A tryptophan sits between a proline and a glycine on a loop of the bacterial enzyme N-formylglutamate amidohydrolase, the target here for a 116-residue nanobody. Every structure below is computed, as is every judgment that a change strengthens, weakens or preserves binding.

Target sequence: MLLHIPHSRTLMPIQYKSLPDLHLARHTDWFTDDLFMIEGAEHFVFPYSRFYADMERLANDPLEAQGMGIFYTQTPWGVTYRDKILPEYEDVMKLHQKWHENLKHATEQQLKDNGYAVLVDCHSFSHHQVTQPESELPDINIGTNAVGTSSALVELITHGFESQGYSVAVDRPYQYAIAPIVDDAFETVMIEINKRCYLTEDFQRSGNYSDTKQAIQRVMKLLLAYEQDHRGYQYL

Starting nanobody: QVQLQESGGGLVQAGGSLRLSCAASGNTYGIDLLGWYRQAPGKEREFVAGIDGVSTFYADSVKGRFTISRDNAKNTVYLQMNSLKPEDTAVYYCAAYSDSLSAIYWGQGTQVTVSS

Computed backbone of the complex, before any changes:
Amino acid sequence: MLLHIPHSRTLMPIQYKSLPDLHLARHTDWFTDDLFMIEGAEHFVFPYSRFYADMERLANDPLEAQGMGIFYTQTPWGVTYRDKILPEYEDVMKLHQKWHENLKHATEQQLKDNGYAVLVDCHSFSHHQVTQPESELPDINIGTNAVGTSSALVELITHGFESQGYSVAVDRPYQYAIAPIVDDAFETVMIEINKRCYLTEDFQRSGNYSDTKQAIQRVMKLLLAYEQDHRGYQYL
Amino acid sequence: QVQLQESGGGLVQAGGSLRLSCAASGNTYGIDLLGWYRQAPGKEREFVAGIDGVSTFYADSVKGRFTISRDNAKNTVYLQMNSLKPEDTAVYYCAAYSDSLSAIYWGQGTQVTVSS
């Protein structure tokens, strides 16, 4: 099983003094590198902030022109904090290429070794959406790819969280899961935890952090077992 | 897809006030931020103000003069523009940002003209 954890860290190779601390904090998936990590999976934890390089963005992303593509120059809240300086831009683009090549290579290797692979794209999201009241937002958002996410996988994750008292929505508010282009079929799914489940309003671990981590860890164990049950199966 | 309908632009004297409105309709799911940008003749489009679920954000040039607010029941945001200056003359655009859709959606724009 592969875990993709692109937004958990805040390390900056370069300091951007015009970047507001609040914007960095709001646009970080705090502690997803602790919540989702499990023994028996291969972990892809990006060491830098998405404000340095965004591993979720792909080439030709429509947000690139708005300064929120692979190479961020502007926060979602309208603050320009960075110039596109060619040496730095090239370093970010090389890092992005290597990251996705490594993720593809690891996916291919697990397919070769096991005949089956599951990639989990691990995120958190804010309950502070502008067009949706908090009461209508799920605790867990499952993001799917039409080709790469089976209904059985979605049902397993849904039941795993609902049995623990978490609300679940599929492709609401967010869609998609990262999927390397490989020759053989594999399963991919995104799991987004609502920050209200484990964070305070000042981005600290809440009193619910331990329970939320336990709930996620139980589902991650179900996913490991699911993957092992499918090893060596050839389905049409 | 989200659709944005702007209104409330016009001509006003310096020191006057205007209120812009932007109604969001269609598929409004996954919109993280609604806001206002403006574009003066010969200049790039610039951020003016934005609102998410809990916070408001302002460009430095408008802080203390402009107020963004919303009506959640109508999926509508408002820009109250007070103490208007000739430098505020621009086409004002409503914008919706979605991280998951990797998109910014724009309204048609409304002209604001501040005469000296």

Numbering runs sequentially along each chain, not by an antibody scheme. Each design is built on and compared with the best so far, the incumbent.

## Positions 29 and 100

Changing the binder's tyrosine 29 to arginine and serine 100 to methionine probably makes a better binder. The starting nanobody has no reliable pose, whereas this design settles onto the target. In CDR3, Met100 lies against the target's Glu56, His123, Tyr174, Tyr176 and Met190. In CDR1, Arg29 rests on the target's Arg172 despite their shared positive charge. Neither substitution can take sole credit, and both carry forward.

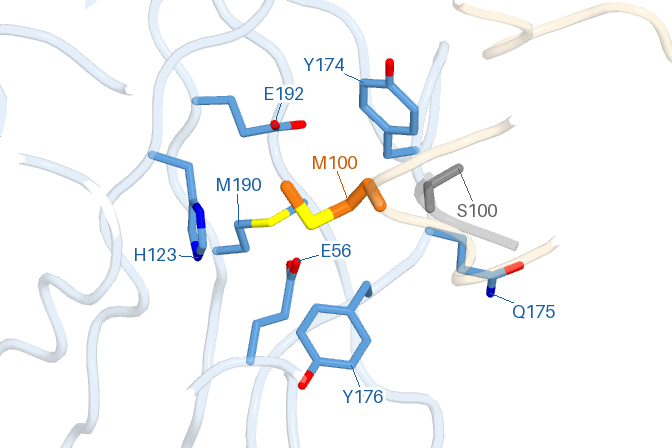
Serine 100 to methionine near the target's Glu56, His123, Tyr174 and Met190, with the old side chain gray, the new one orange and target residues blue. In every panel, a dashed line is a polar contact in that particular model; only those that persist from model to model count as bonds in the text.

## Position 57

For phenylalanine 57 to tyrosine, the predicted verdict is strongly destabilizing for binding. In the incumbent, this CDR2 ring leans on the target's His23 and Trp77. Adding a hydroxyl leaves the nanobody without a dependable pose, and the contacts do not say why. Phe57 stays.

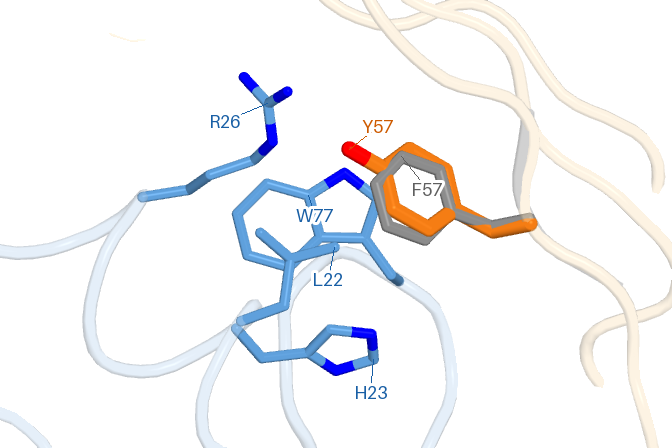
Phenylalanine 57 to tyrosine, laid onto the earlier pose beside the target's His23, Arg26 and Trp77.

## Positions 101 and 102

With leucine 101 to tyrosine and serine 102 to valine, the binder's modelled hold loosens sharply. In the incumbent's CDR3, Leu101 only grazes the target's Tyr174 and Gln175, while Ser102 hydrogen bonds to its Arg57 and Asp61. Valine has no hydroxyl for those bonds, and tyrosine needs more room than leucine. Either could explain why no clear pose emerges, and both are dropped.

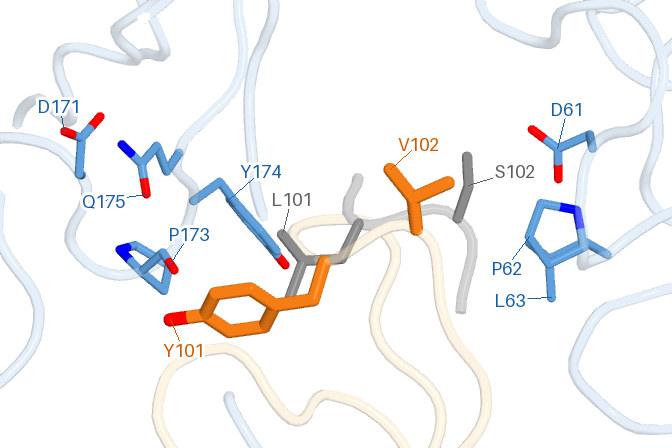
Leucine 101 to tyrosine and serine 102 to valine, overlaid on the earlier pose near the target's Asp61, Tyr174 and Gln175.

## Position 100

Methionine 100 to glycine sends predicted binding far above the incumbent's. Methionine's broad contact gives way to a light touch on the target's Tyr174 and Gln175, and the binder's Phe57 leaves the target's His23. So a design can improve while touching less. Perhaps a greasy side chain is a poor guest beside the target's charged Glu56, or glycine lets CDR3 bend more comfortably. Gly100 carries forward.

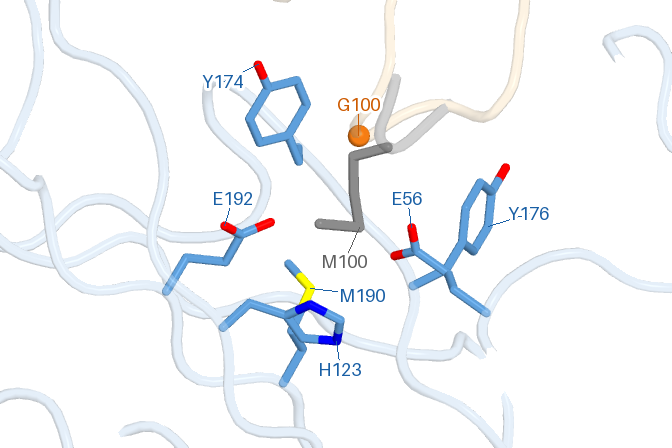
Methionine 100 to glycine, with the target's Glu56, His123, Tyr174 and Met190.

## Positions 29, 55 and 57

Introduced together, arginine 29 to tryptophan, serine 55 to glycine and phenylalanine 57 to tyrosine give a greatly improved predicted affinity. Trp29 keeps arginine's contacts with the target's Gln132 and Arg172, adds Glu136 and Pro173, and removes the like-charge pairing. Gly55 gives up serine's hydrogen bond to the target's Arg26, but Tyr57 now makes one while still resting on Trp77. Elsewhere, the binder's Thr28 and Asp32 gain hydrogen bonds to the target's Gln132 and Gln129 respectively, and its Val54 meets Arg26.

Tyr57 fared badly earlier, so its effect seems to depend on its surroundings; Gly55 may clear its way to Arg26. No single substitution is isolated, and all three join the incumbent.

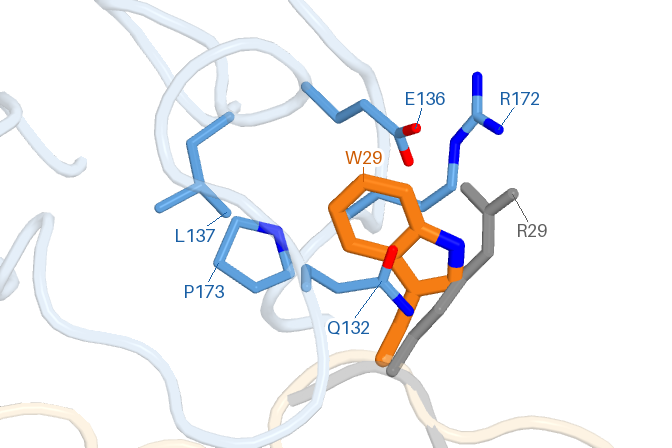
Arginine 29 to tryptophan among the target's Gln132, Glu136, Arg172 and Pro173.

## Positions 28, 54 and 98

Threonine 28 to asparagine, valine 54 to tryptophan and serine 98 to leucine probably make a much worse binder. Asn28 stays on the target's Thr131 but loses the hydrogen bond to Gln132. Leu98 makes no lasting contact where serine made a faint one. Trp54 keeps the target's Arg26 and His128 and reaches Trp77 and Ser126, yet the binder's Asp52 loses its salt bridge to Arg26. The large ring may disturb that pairing, and a new backbone bond from the binder's Ile31 to the target's Val130 does not rescue the design. The incumbent stands.

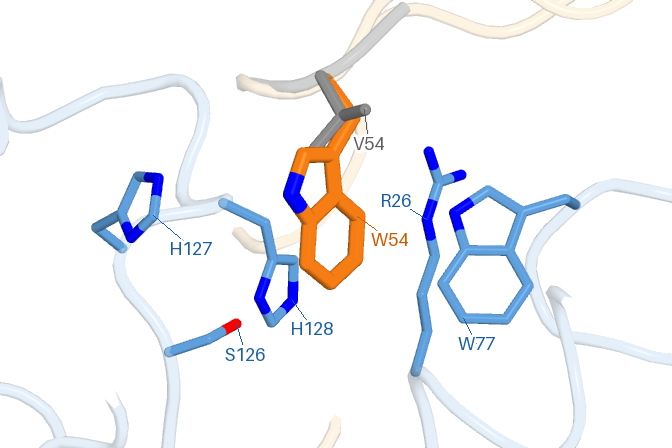
Valine 54 to tryptophan beside the target's Arg26, Trp77, Ser126 and His128.

## Positions 31 and 33

The computed verdict on isoleucine 31 to lysine with leucine 33 to tyrosine is heavily destabilizing. Ile31 had covered the target's Val130 and Thr131, and Leu33 had brushed its Pro76, Trp77 and Val130. The new design has no trustworthy pose. A charge and a larger ring may both be awkward on this mostly nonpolar surface, and neither is kept.

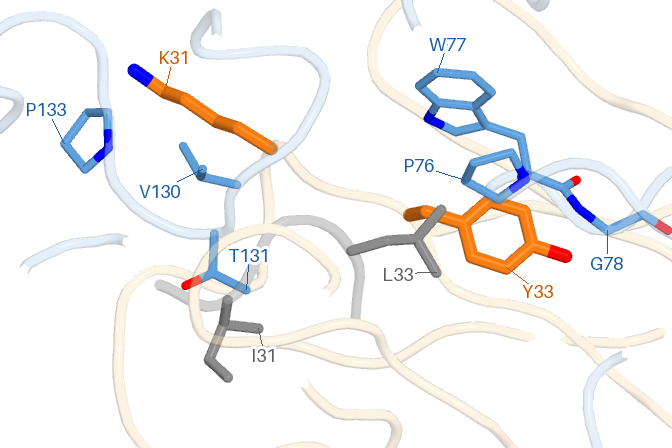
Isoleucine 31 to lysine and leucine 33 to tyrosine near the target's Pro76, Trp77, Val130 and Thr131.

## Positions 29, 34 and 101

With tryptophan 29 to phenylalanine, leucine 34 to alanine and leucine 101 to tyrosine, the predicted grip weakens greatly, and no firm pose remains. Phenylalanine offers less surface to the patch around the target's Arg172, and alanine is probably too short to reach Val130 as Leu34 does. Leu101 by now nestles against the target's Tyr174, Gln175 and Tyr176. Tyrosine there has appeared in two losing designs, though never alone. All three are discarded.

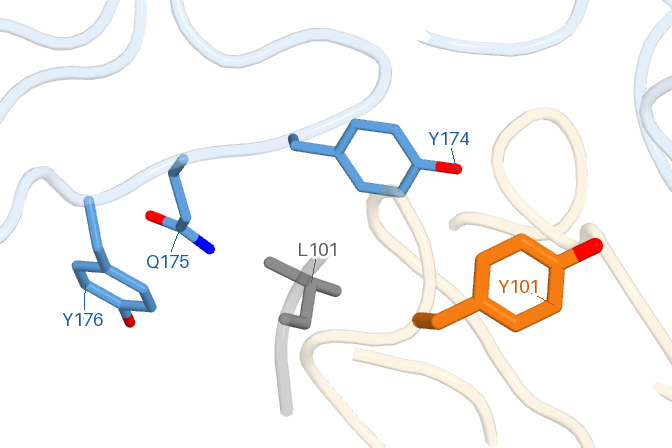
Leucine 101 to tyrosine, placed on the earlier pose against the target's Tyr174, Gln175 and Tyr176.

## Positions 97, 99 and 100

Tyrosine 97 to tryptophan, aspartate 99 to phenylalanine and glycine 100 to phenylalanine take predicted binding far below the incumbent's. Tyr97 had fitted against the target's Leu63, Met68 and Pro76, and Asp99 had formed salt bridges with its Arg50 and Arg57. The design removes that negative charge and crowds CDR3 with large rings, either of which might account for the lack of a convincing pose. Nothing carries forward.

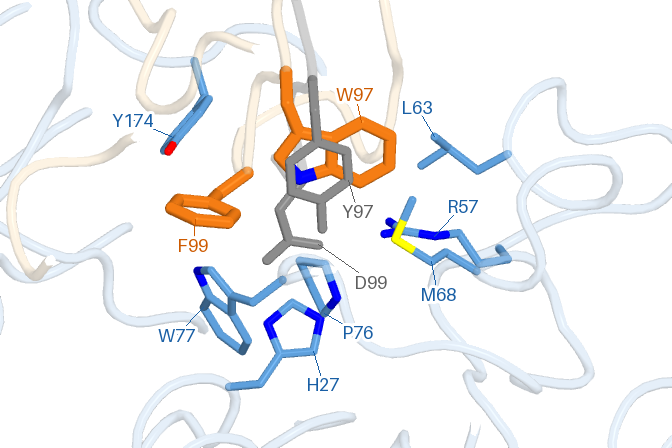
Tyrosine 97 to tryptophan and aspartate 99 to phenylalanine, superimposed on the earlier pose near the target's Arg57, Leu63, Met68 and Pro76.

## Positions 32 and 103

Aspartate 32 to serine and alanine 103 to threonine leave the expected affinity badly compromised. Asp32 hydrogen bonds to the target's Gln129 and Tyr174, while the shorter serine reaches only the backbone of Gln129. Neighboring CDR1 contacts rearrange, with Thr28 letting go of the target's Thr131 and Ile31 bonding there instead. Thr103 skims the target's Pro62 and Leu63 just as alanine did, so suspicion falls mainly on position 32. The incumbent remains.

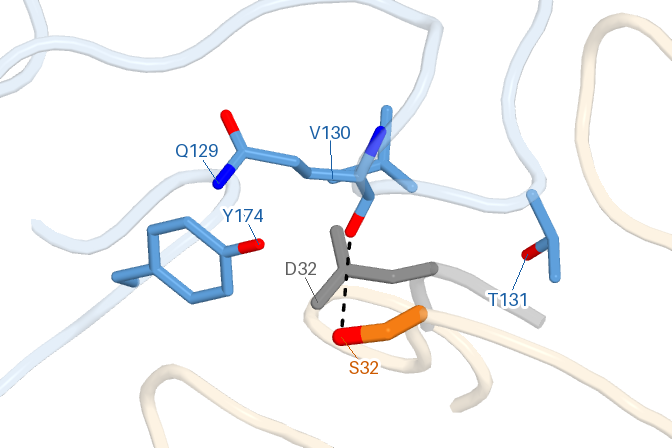
Aspartate 32 to serine beside the target's Gln129 and Tyr174.

## Position 100 again

For glycine 100 to arginine, the modelled verdict is roughly neutral. Where glycine hardly touches the target, arginine forms salt bridges with its Asp29, Glu56 and Glu192 and hydrogen bonds to His123. Meanwhile the binder's Asp32 loses its bond to the target's Gln129, and its Ser102 comes off Arg57. The pocket evidently has room for a long side chain, and its acids may suit arginine better than methionine. Those losses and the cost of stripping water from charges could cancel the gain. Gly100 stays.

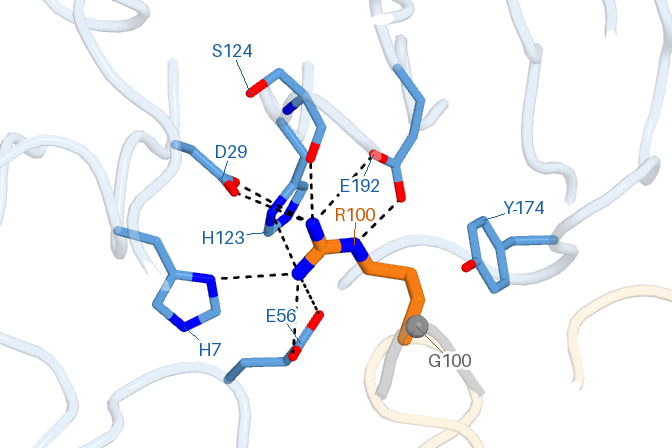
Glycine 100 to arginine among the target's Asp29, Glu56, His123 and Glu192.

## Position 32

With aspartate 32 to isoleucine alone, the computed hold slackens dramatically. Isoleucine's side chain cannot hydrogen bond to the target's Gln129 or Tyr174, and the nanobody no longer finds a definite pose. Together with the serine result, this suggests that the position needs both polarity and sufficient reach. Asp32 is retained.

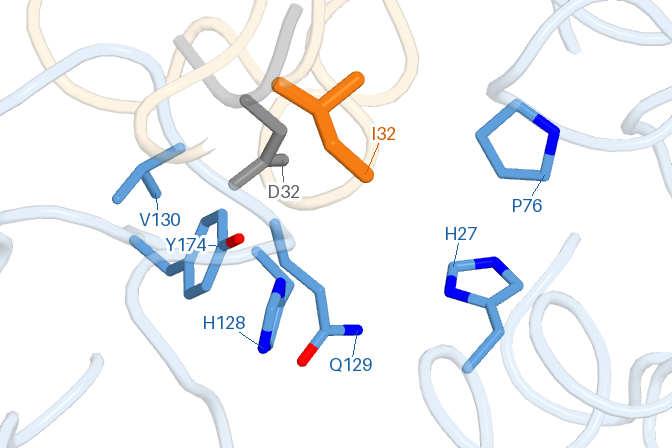
Aspartate 32 to isoleucine near the target's Gln129, Val130 and Tyr174.

## Positions 28, 29 and 52

Threonine 28 to glutamine, tryptophan 29 to leucine and aspartate 52 to phenylalanine bring predicted binding steeply down. Thr28 and Trp29 had held the target around Thr131, Gln132 and Arg172, while Asp52 had paired with its Arg26 and hydrogen bonded to Trp77. Phenylalanine can make neither polar interaction, and leucine covers less than tryptophan. With no credible pose, the blame cannot be divided, and all three are dropped.

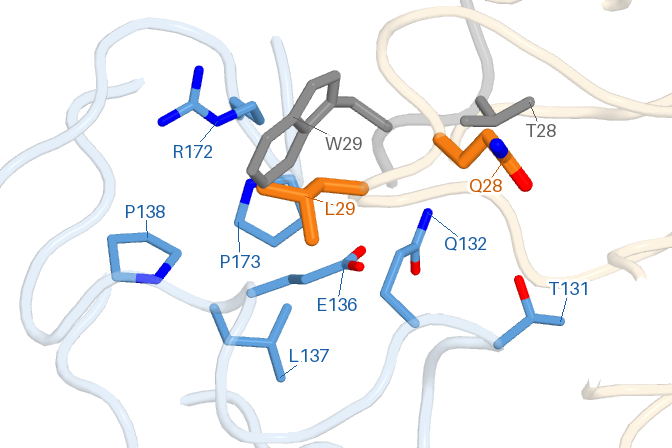
Threonine 28 to glutamine and tryptophan 29 to leucine near the target's Thr131, Gln132, Arg172 and Pro173.

## Position 30

Glycine 30 to valine leaves the predicted affinity severely reduced. Both residues sit lightly on the target's Gln129, Pro173 and Tyr174, so the visible damage lies elsewhere. The binder's Thr28 loses its bond to the target's Gln132, Trp29 slips off Pro173, and Val54 leaves Arg26. Glycine probably permits a CDR1 shape that branched valine resists, and it stays.

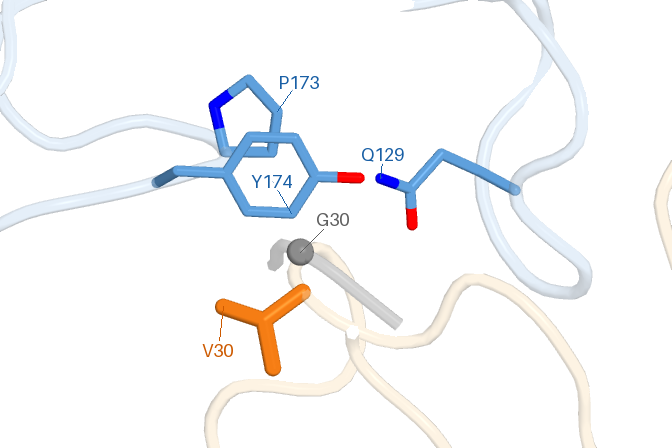
Glycine 30 to valine beside the target's Gln129, Pro173 and Tyr174.

## What the target wants

The best design differs from the start by tyrosine 29 to tryptophan, serine 55 to glycine, phenylalanine 57 to tyrosine and serine 100 to glycine. It has a confidently modelled interface and is predicted to bind far better.

Final nanobody: QVQLQESGGGLVQAGGSLRLSCAASGNTWGIDLLGWYRQAPGKEREFVAGIDGVGTYYADSVKGRFTISRDNAKNTVYLQMNSLKPEDTAVYYCAAYSDGLSAIYWGQGTQVTVSS

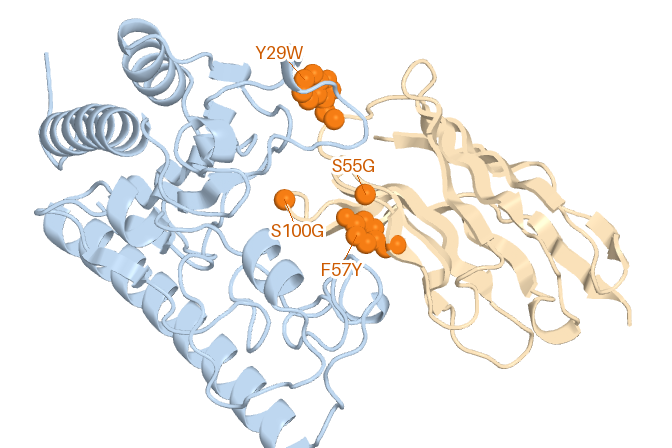
The whole final complex, with the target pale blue, the binder pale orange and side chains that differ from the start as orange spheres.

In CDR1, the predictions favor a broad aromatic at 29 against the target's Arg172 and Pro173, threonine at 28 for Thr131 and Gln132, and aliphatic residues at 31 and 34 over Val130. The clearest evidence is for glycine at 30 and aspartate at 32, since each was replaced on its own.

In CDR2, they favor Asp52, Val54 and Tyr57 around the target's Arg26 and Trp77, with Gly55 alongside. The binder's framework helps too, with Phe47 on Trp77 and Arg70 on Val130. In CDR3, they favor Asp99 facing the target's Arg50 and Arg57, Tyr97 and Ile104 on its Leu63, and Leu101 by its Tyr174. These preferences rest on contacts and combined substitutions, so they are less certain. Position 100 does best with glycine or arginine.

The predictions argue against methionine at 100, trading the interface aspartates for hydrophobic residues, and adding bulk just to touch more of the target, especially where it disturbs the polar contacts already in place.